The target was a bacterial methyltransferase, possibly just one domain of it.

Target sequence: MGSDSLYQAIWAVVATVPPGWVTTYGEVARRLERCGSRQVGYALSALEAGSDIPWHRVVNRLGEISPRSQGDDHHQRERLEEEGVLFDGRGRIDLERYRWELGWESGRGERR

Starting nanobody, numbered sequentially rather than by an antibody scheme: EVQLVESGGGLVQPGGSLRLSCAASGSLEFVIKWAWYRQAPGKGRELVAGIDILGFLNYADSVKGRFTISRDNAKNTLYLQMNSLRPEDTAVYYCAFSQINAKSQRIYIYWGQGTLVTVSS

Backbone model:
Amino acid sequence: MGSDSLYQAIWAVVATVPPGWVTTYGEVARRLERCGSRQVGYALSALEAGSDIPWHRVVNRLGEISPRSQGDDHHQRERLEEEGVLFDGRGRIDLERYRWELGWESGRGERR
Amino acid sequence: EVQLVESGGGLVQPGGSLRLSCAASGSLEFVIKWAWYRQAPGKGRELVAGIDILGFLNYADSVKGRFTISRDNAKNTLYLQMNSLRPEDTAVYYCAFSQINAKSQRIYIYWGQGTLVTVSS
């Protein structure tokens, strides 16, 4: 991936997502207007395990978690469940219920 | 790396107005959020108003319609215009700024010293 400034911008946007909420790779990319969802994925994969950036709150457009997050040292599903996010029987998150509207801090995204 | 200095607090009658300023020095790139918090005696610190990296504004319900947050990027200053002040707005108001250190991937929160606002008859 390109510039460190793009990665930092992606990380800063992801950092706005509060506990108990998720966003998608595509939504992050759309809000920055200077990258695609693939570049968001690259930036998040560059994070170290001890990072403060809440990469676990980013899922795909179907509400699915990343395959790499299922290893012993990542635990994306467990972190989301601890924050109150529910998964259905197919391992998907109901985005109508849990998707955070980037740019809000009011919680549940009621305005959209 | 970032220093915040608040000003503009004071004693004011109910119904009055004050404008708080928070001057920042240092790098403001990759700001996650720049915000005002307040803390009344014996209570926890609460968010009053903030601006995020995408430019969206957020207000506590208790201040909507009365307070307006704004920033002046040329002066690296955050403002809080407080109108129709009430006794329950009495608190120390703190400016807070959070950003990401790209090398460590840590999120750092910087706080000002606080400025006292007293709303009293």

All structures and changes in binding here were computed, and none was checked by experiment.

The first trial examined Asp52Ser, Asn58Asp and Ile107Val in the starting nanobody, the initial template. Predicted binding was diminished. Ile107 in CDR3 had packed against the target's Asp52 and Ile53, while the two CDR2 residues only grazed the target. Shorter valine may have weakened that packing, but no reliable pose emerged to show it.

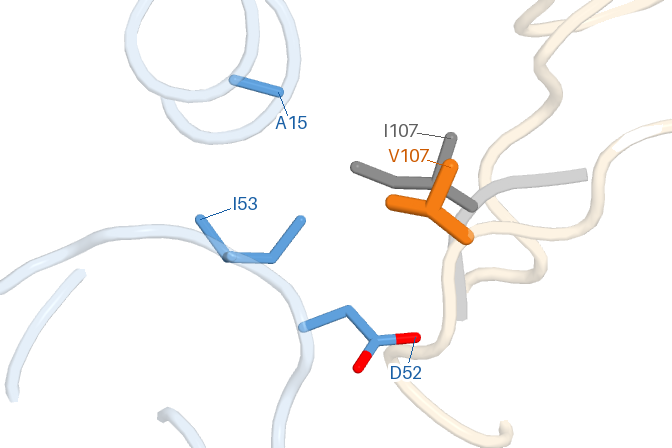
Ile107Val near the target's Ala15, Asp52 and Ile53, with the old side chain gray, the new one orange and target residues blue. Here and below, any dashes link polar atoms that lie close in one sampled model; a bond that most other predictions lack is treated as absent in the text.

With Ala102Ile and Gln105His in CDR3, predicted affinity came out behind the template. Ala102 had rested on the target's Gln8. Gln105 had packed against the target's Trp11 and Leu47 and hydrogen-bonded to its Ser51 and Glu48 backbone. Histidine might not reproduce glutamine's reach, though the variant could not be placed confidently.

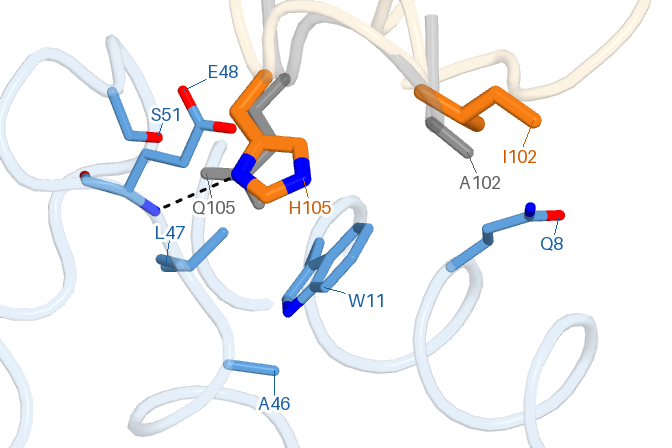
Gln105His and Ala102Ile near the target's Gln8, Trp11, Glu48 and Ser51.

Given Asn58Lys and Ile100Arg, the complex was expected to be much less stable. Asn58 had been peripheral, but Ile100 in CDR3 had sat against the target's Trp11, Ala12 and Ile53. No dependable pose was found, and a charge on that hydrophobic patch was the likelier culprit.

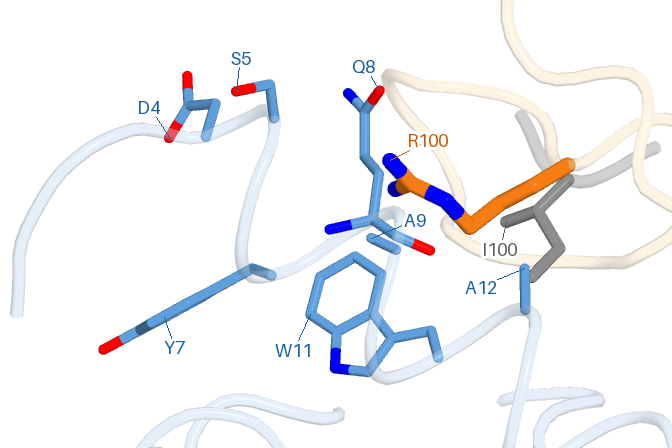
Ile100Arg, overlaid on the template's pose, near the target's Gln8, Trp11 and Ala12.

With Ile53Val and Phe56Asn in CDR2, predicted binding rose, and this variant became the template. The binder's Ile53 had packed on the target's Ala12 and Val13, whereas valine only brushed Ala12 and Thr16. Asn56 traded phenylalanine's packing on the target's Gly103 for light contact along that loop. The binder's Leu54 backbone also gained a hydrogen bond to the target's Arg31, so the smaller residues may have let CDR2 settle differently.

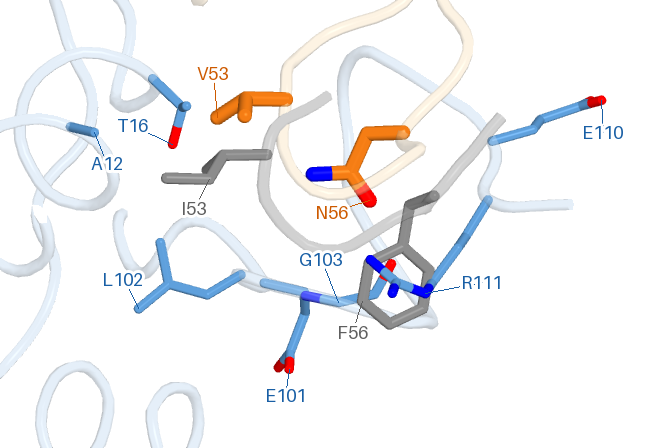
Phe56Asn and Ile53Val near the target's Ala12, Thr16 and Gly103.

Applied to this template, Phe30Tyr and Leu54Arg strongly disfavored binding in the prediction. Phe30 in CDR1 had lain against the target's Gln8, and Leu54 against its Val13, Thr16, Arg31 and Leu102. The new pose was uncertain, but arginine would plausibly suit that largely nonpolar site poorly and repel Arg31.

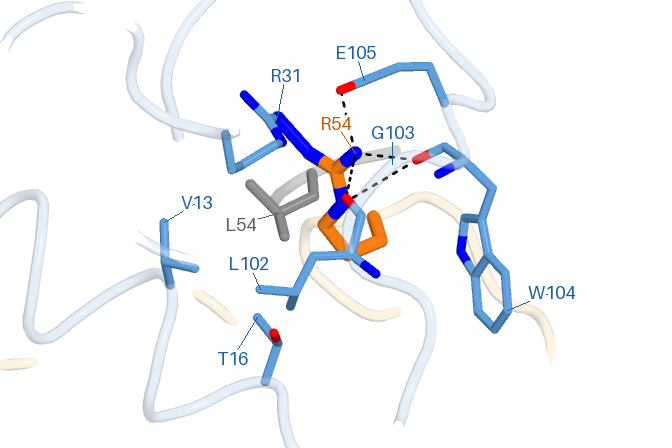
Leu54Arg near the target's Val13, Thr16, Arg31 and Leu102.

The next trial examined Ile32Thr and Gly55Thr, which diminished computed binding. In CDR1, Thr32 still packed on the target's Ala12, though with less nonpolar surface than isoleucine. In CDR2, Thr55 lost glycine's faint contact with the target's Arg111. These small differences did not clearly explain the result.

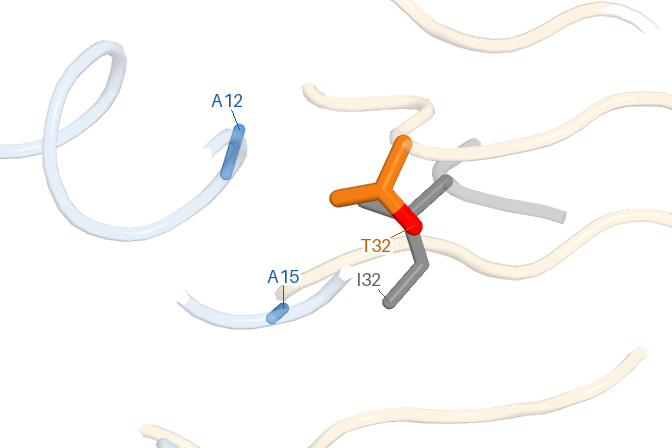
Ile32Thr near the target's Ala12 and Ala15.

The predicted affinity of the Asp52Asn, Ile100Val and Ile107Leu variant came out far behind, with no trustworthy pose. The binder's Asp52 had packed on the target's Thr16, and both isoleucines had met the target's Ile53. Valine may have been too short to cover the patch around the target's Trp11, but the mutations were not separated.

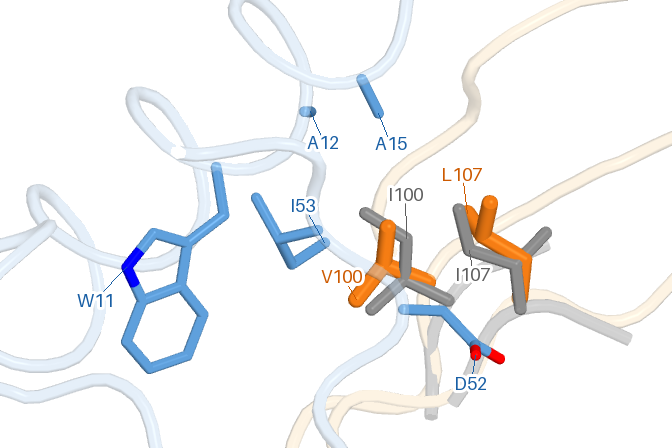
Ile100Val and Ile107Leu near the target's Trp11, Ala12, Asp52 and Ile53.

Once the binder acquired Val53Leu, Ile100Leu and Ile107Leu, the modelled complex was more stable, and all three were carried forward. Leu53 packed on the target's Ala12 and Thr16, which valine had only skimmed, and the binder's Ile32 gained the target's Ala15 and Thr16. Leu100 kept isoleucine's partners, while Leu107 held the target's Asp52 but lost its Ile53. Fuller coverage of the target's helix probably outweighed the loss of the Leu54 hydrogen bond to Arg31.

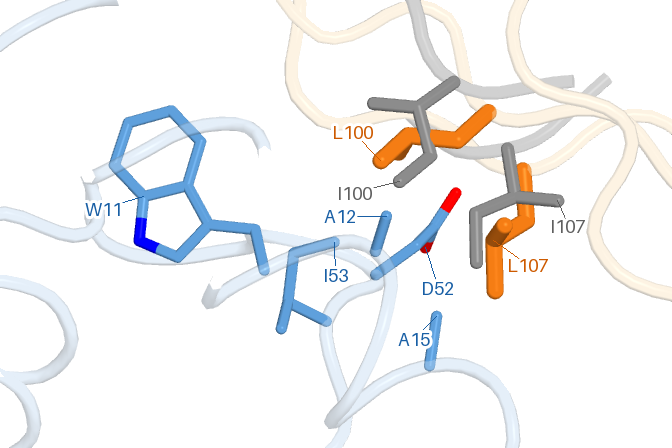
Ile100Leu and Ile107Leu near the target's Trp11, Ala12, Asp52 and Ile53.

Given Asn56His, Leu57Phe and Arg106Asn, predicted binding dropped sharply. Position 56 moved its hydrogen bonding from the target's Glu101 backbone to that of Gly103 and Trp104, and position 57 remained out of steady contact. Asn106 bonded to the target's Asp52, replacing arginine's bond to the Gly50 backbone. Losing a positive charge beside that acidic loop may have hurt, but the contacts did not explain so large a drop.

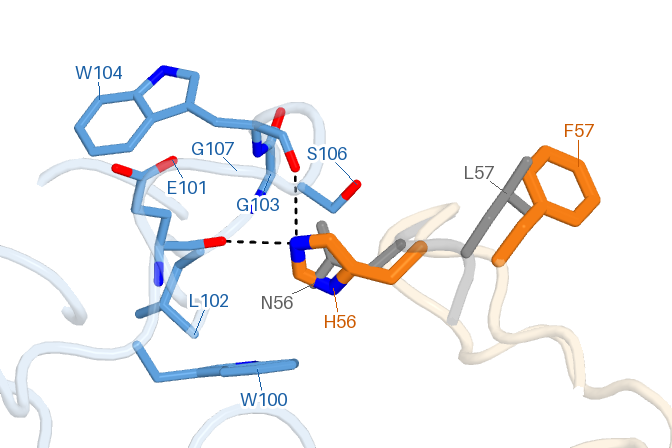
Asn56His and Leu57Phe near the target's Glu101, Gly103 and Trp104.

Applied together, Asn56Tyr, Arg106Tyr and Leu107Arg were predicted to disfavor binding heavily, and the pose was unresolved. Asn56 and Arg106 had both hydrogen-bonded to target backbone, and Leu107 had packed on the target's Asp52. Bulky rings may have disrupted those bonds, and a charged residue at 107 evidently did not compensate.

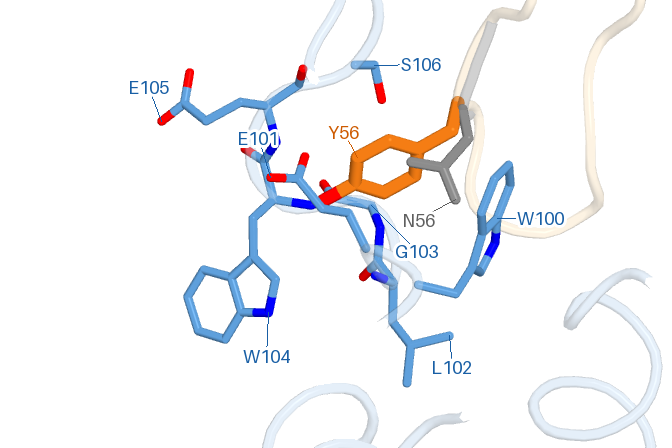
Asn56Tyr, overlaid on the template's pose, near the target's Glu101, Gly103 and Trp104.

Another trial examined Lys33Arg, Gly55Asp and Leu57Thr, and predicted binding was diminished. None of these positions had held steady contact, and afterward only Thr57 grazed the target, at Glu105. The binder's Ile32 and Leu54 both lost their packing on the target's Thr16, suggesting an indirect effect on the loops.

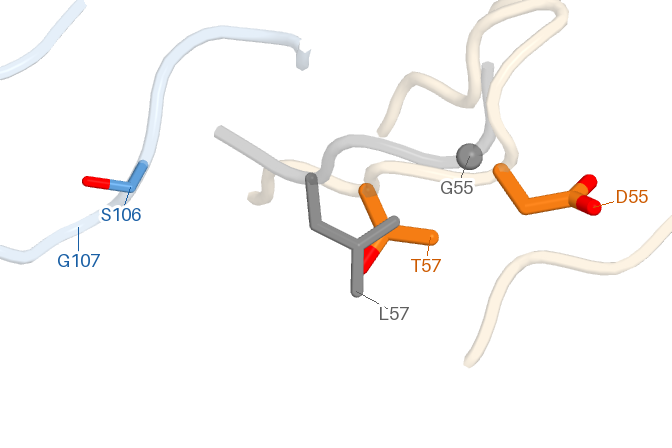
Leu57Thr and Gly55Asp near the target's Ser106 and Gly107.

With Val31Met and Arg106Lys, computed affinity came out about even, so the template stayed. Position 31 in CDR1 made no lasting contact either way. Lys106 kept the positive charge and the hydrogen bond to the target's Gly50 backbone, and added packing on the target's Asp52 without evident benefit.

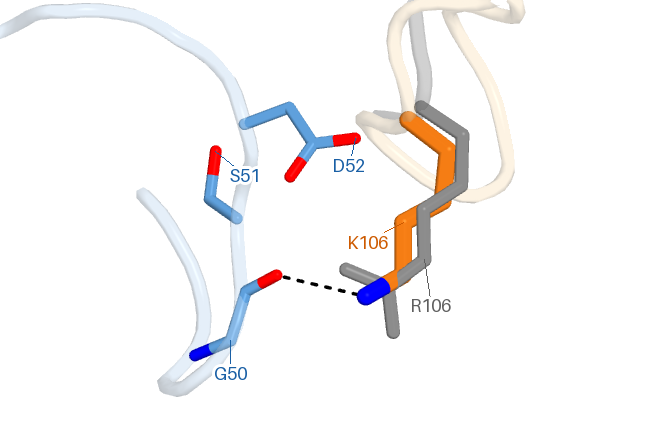
Arg106Lys near the target's Gly50, Ser51 and Asp52.

With Leu53Val and Leu100Asp, the complex was expected to be far less stable, and no credible pose appeared. Valine at 53 had served in an earlier template, so suspicion fell mainly on Asp100. It would put a carboxylate where leucine had covered the target's Trp11, Ala12 and Ile53.

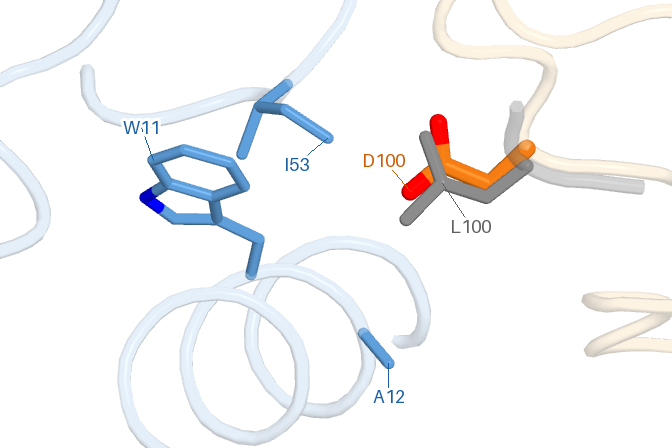
Leu100Asp, overlaid on the template's pose, near the target's Trp11, Ala12 and Ile53.

Given Leu53Asn, Leu54Ile and Gln105Trp, predicted binding fell steeply. Both leucines had packed on the target's helix around Thr16, and Gln105 had hydrogen-bonded to its Glu48 and Ser51. Added polarity, altered branching or tryptophan's bulk could each have interfered, and without a firm pose they could not be told apart.

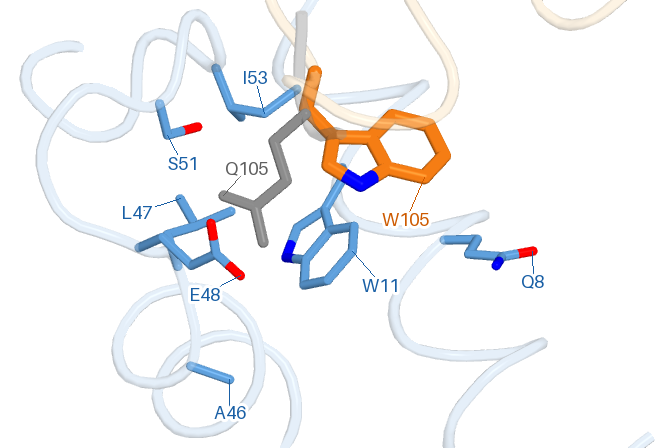
Gln105Trp, overlaid on the template's pose, near the target's Trp11, Glu48 and Ser51.

Applied to the template, Asp52Arg and Leu54Phe disfavored modelled binding and shifted the pose. Where aspartate had packed on the target's Thr16, Arg52 bonded to that residue's backbone, packed on Trp100 and formed a salt bridge with Glu110. However, Phe54 lost the target's Thr16 and Leu102, and Asn56 lost its bond to the target's Glu101. The new polar contacts apparently did not repay the disturbed fit.

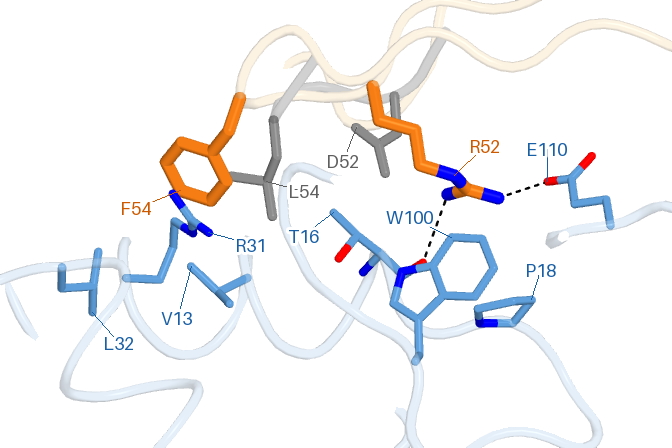
Leu54Phe and Asp52Arg near the target's Val13, Thr16, Arg31 and Glu110.

The next trial examined Ala102Pro and Arg106Lys, which enhanced predicted binding and were kept. Pro102 packed on the target's Gln8 as alanine had, and Lys106 again bonded to the target's Gly50 backbone and lay against its Asp52. Since lysine had made little difference alongside Val31Met, proline was the likelier contributor, perhaps by stiffening CDR3.

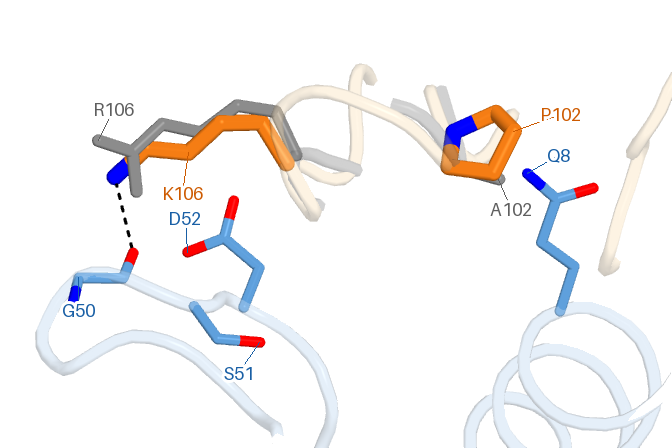
Arg106Lys and Ala102Pro near the target's Gln8, Gly50 and Asp52.

This was the best design overall, carrying Ile53Leu, Phe56Asn, Ile100Leu, Ala102Pro, Arg106Lys and Ile107Leu. It was predicted to bind far better than the start, with moderate confidence in its interface.

Final sequence: EVQLVESGGGLVQPGGSLRLSCAASGSLEFVIKWAWYRQAPGKGRELVAGIDLLGNLNYADSVKGRFTISRDNAKNTLYLQMNSLRPEDTAVYYCAFSQLNPKSQKLYIYWGQGTLVTVSS

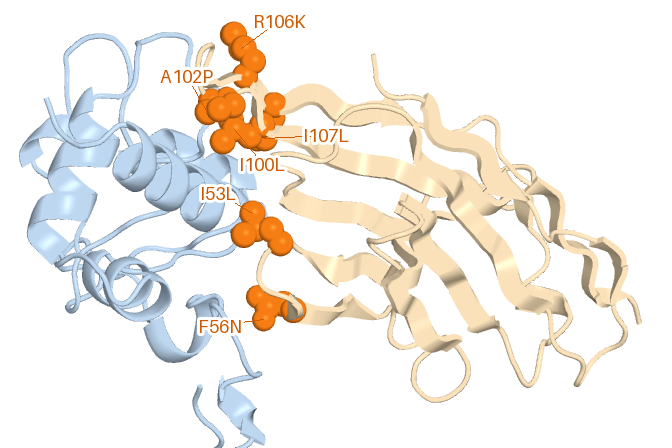
The final complex, with the target pale blue, the binder pale orange and the side chains changed from the start as orange spheres.

Overall, the predictions favored nonpolar coverage of the target's helix from Gln8 to Thr16, supplied by the binder's Phe30, Ile32, Leu53, Leu54, Leu100 and Pro102. Along the target's loop from Leu47 to Ile53, they favored glutamine at binder position 105 for hydrogen bonding, a positive residue at 106 and leucine at 107. A small polar residue at binder position 56 suited the target's backbone near Gly103.

Variants with a charge at binder position 54 or 100, a shorter residue at 100, a ring at 105 or a replacement for Gly55 were all predicted to bind worse. Those substitutions always came with other mutations, so they are tentative things to avoid.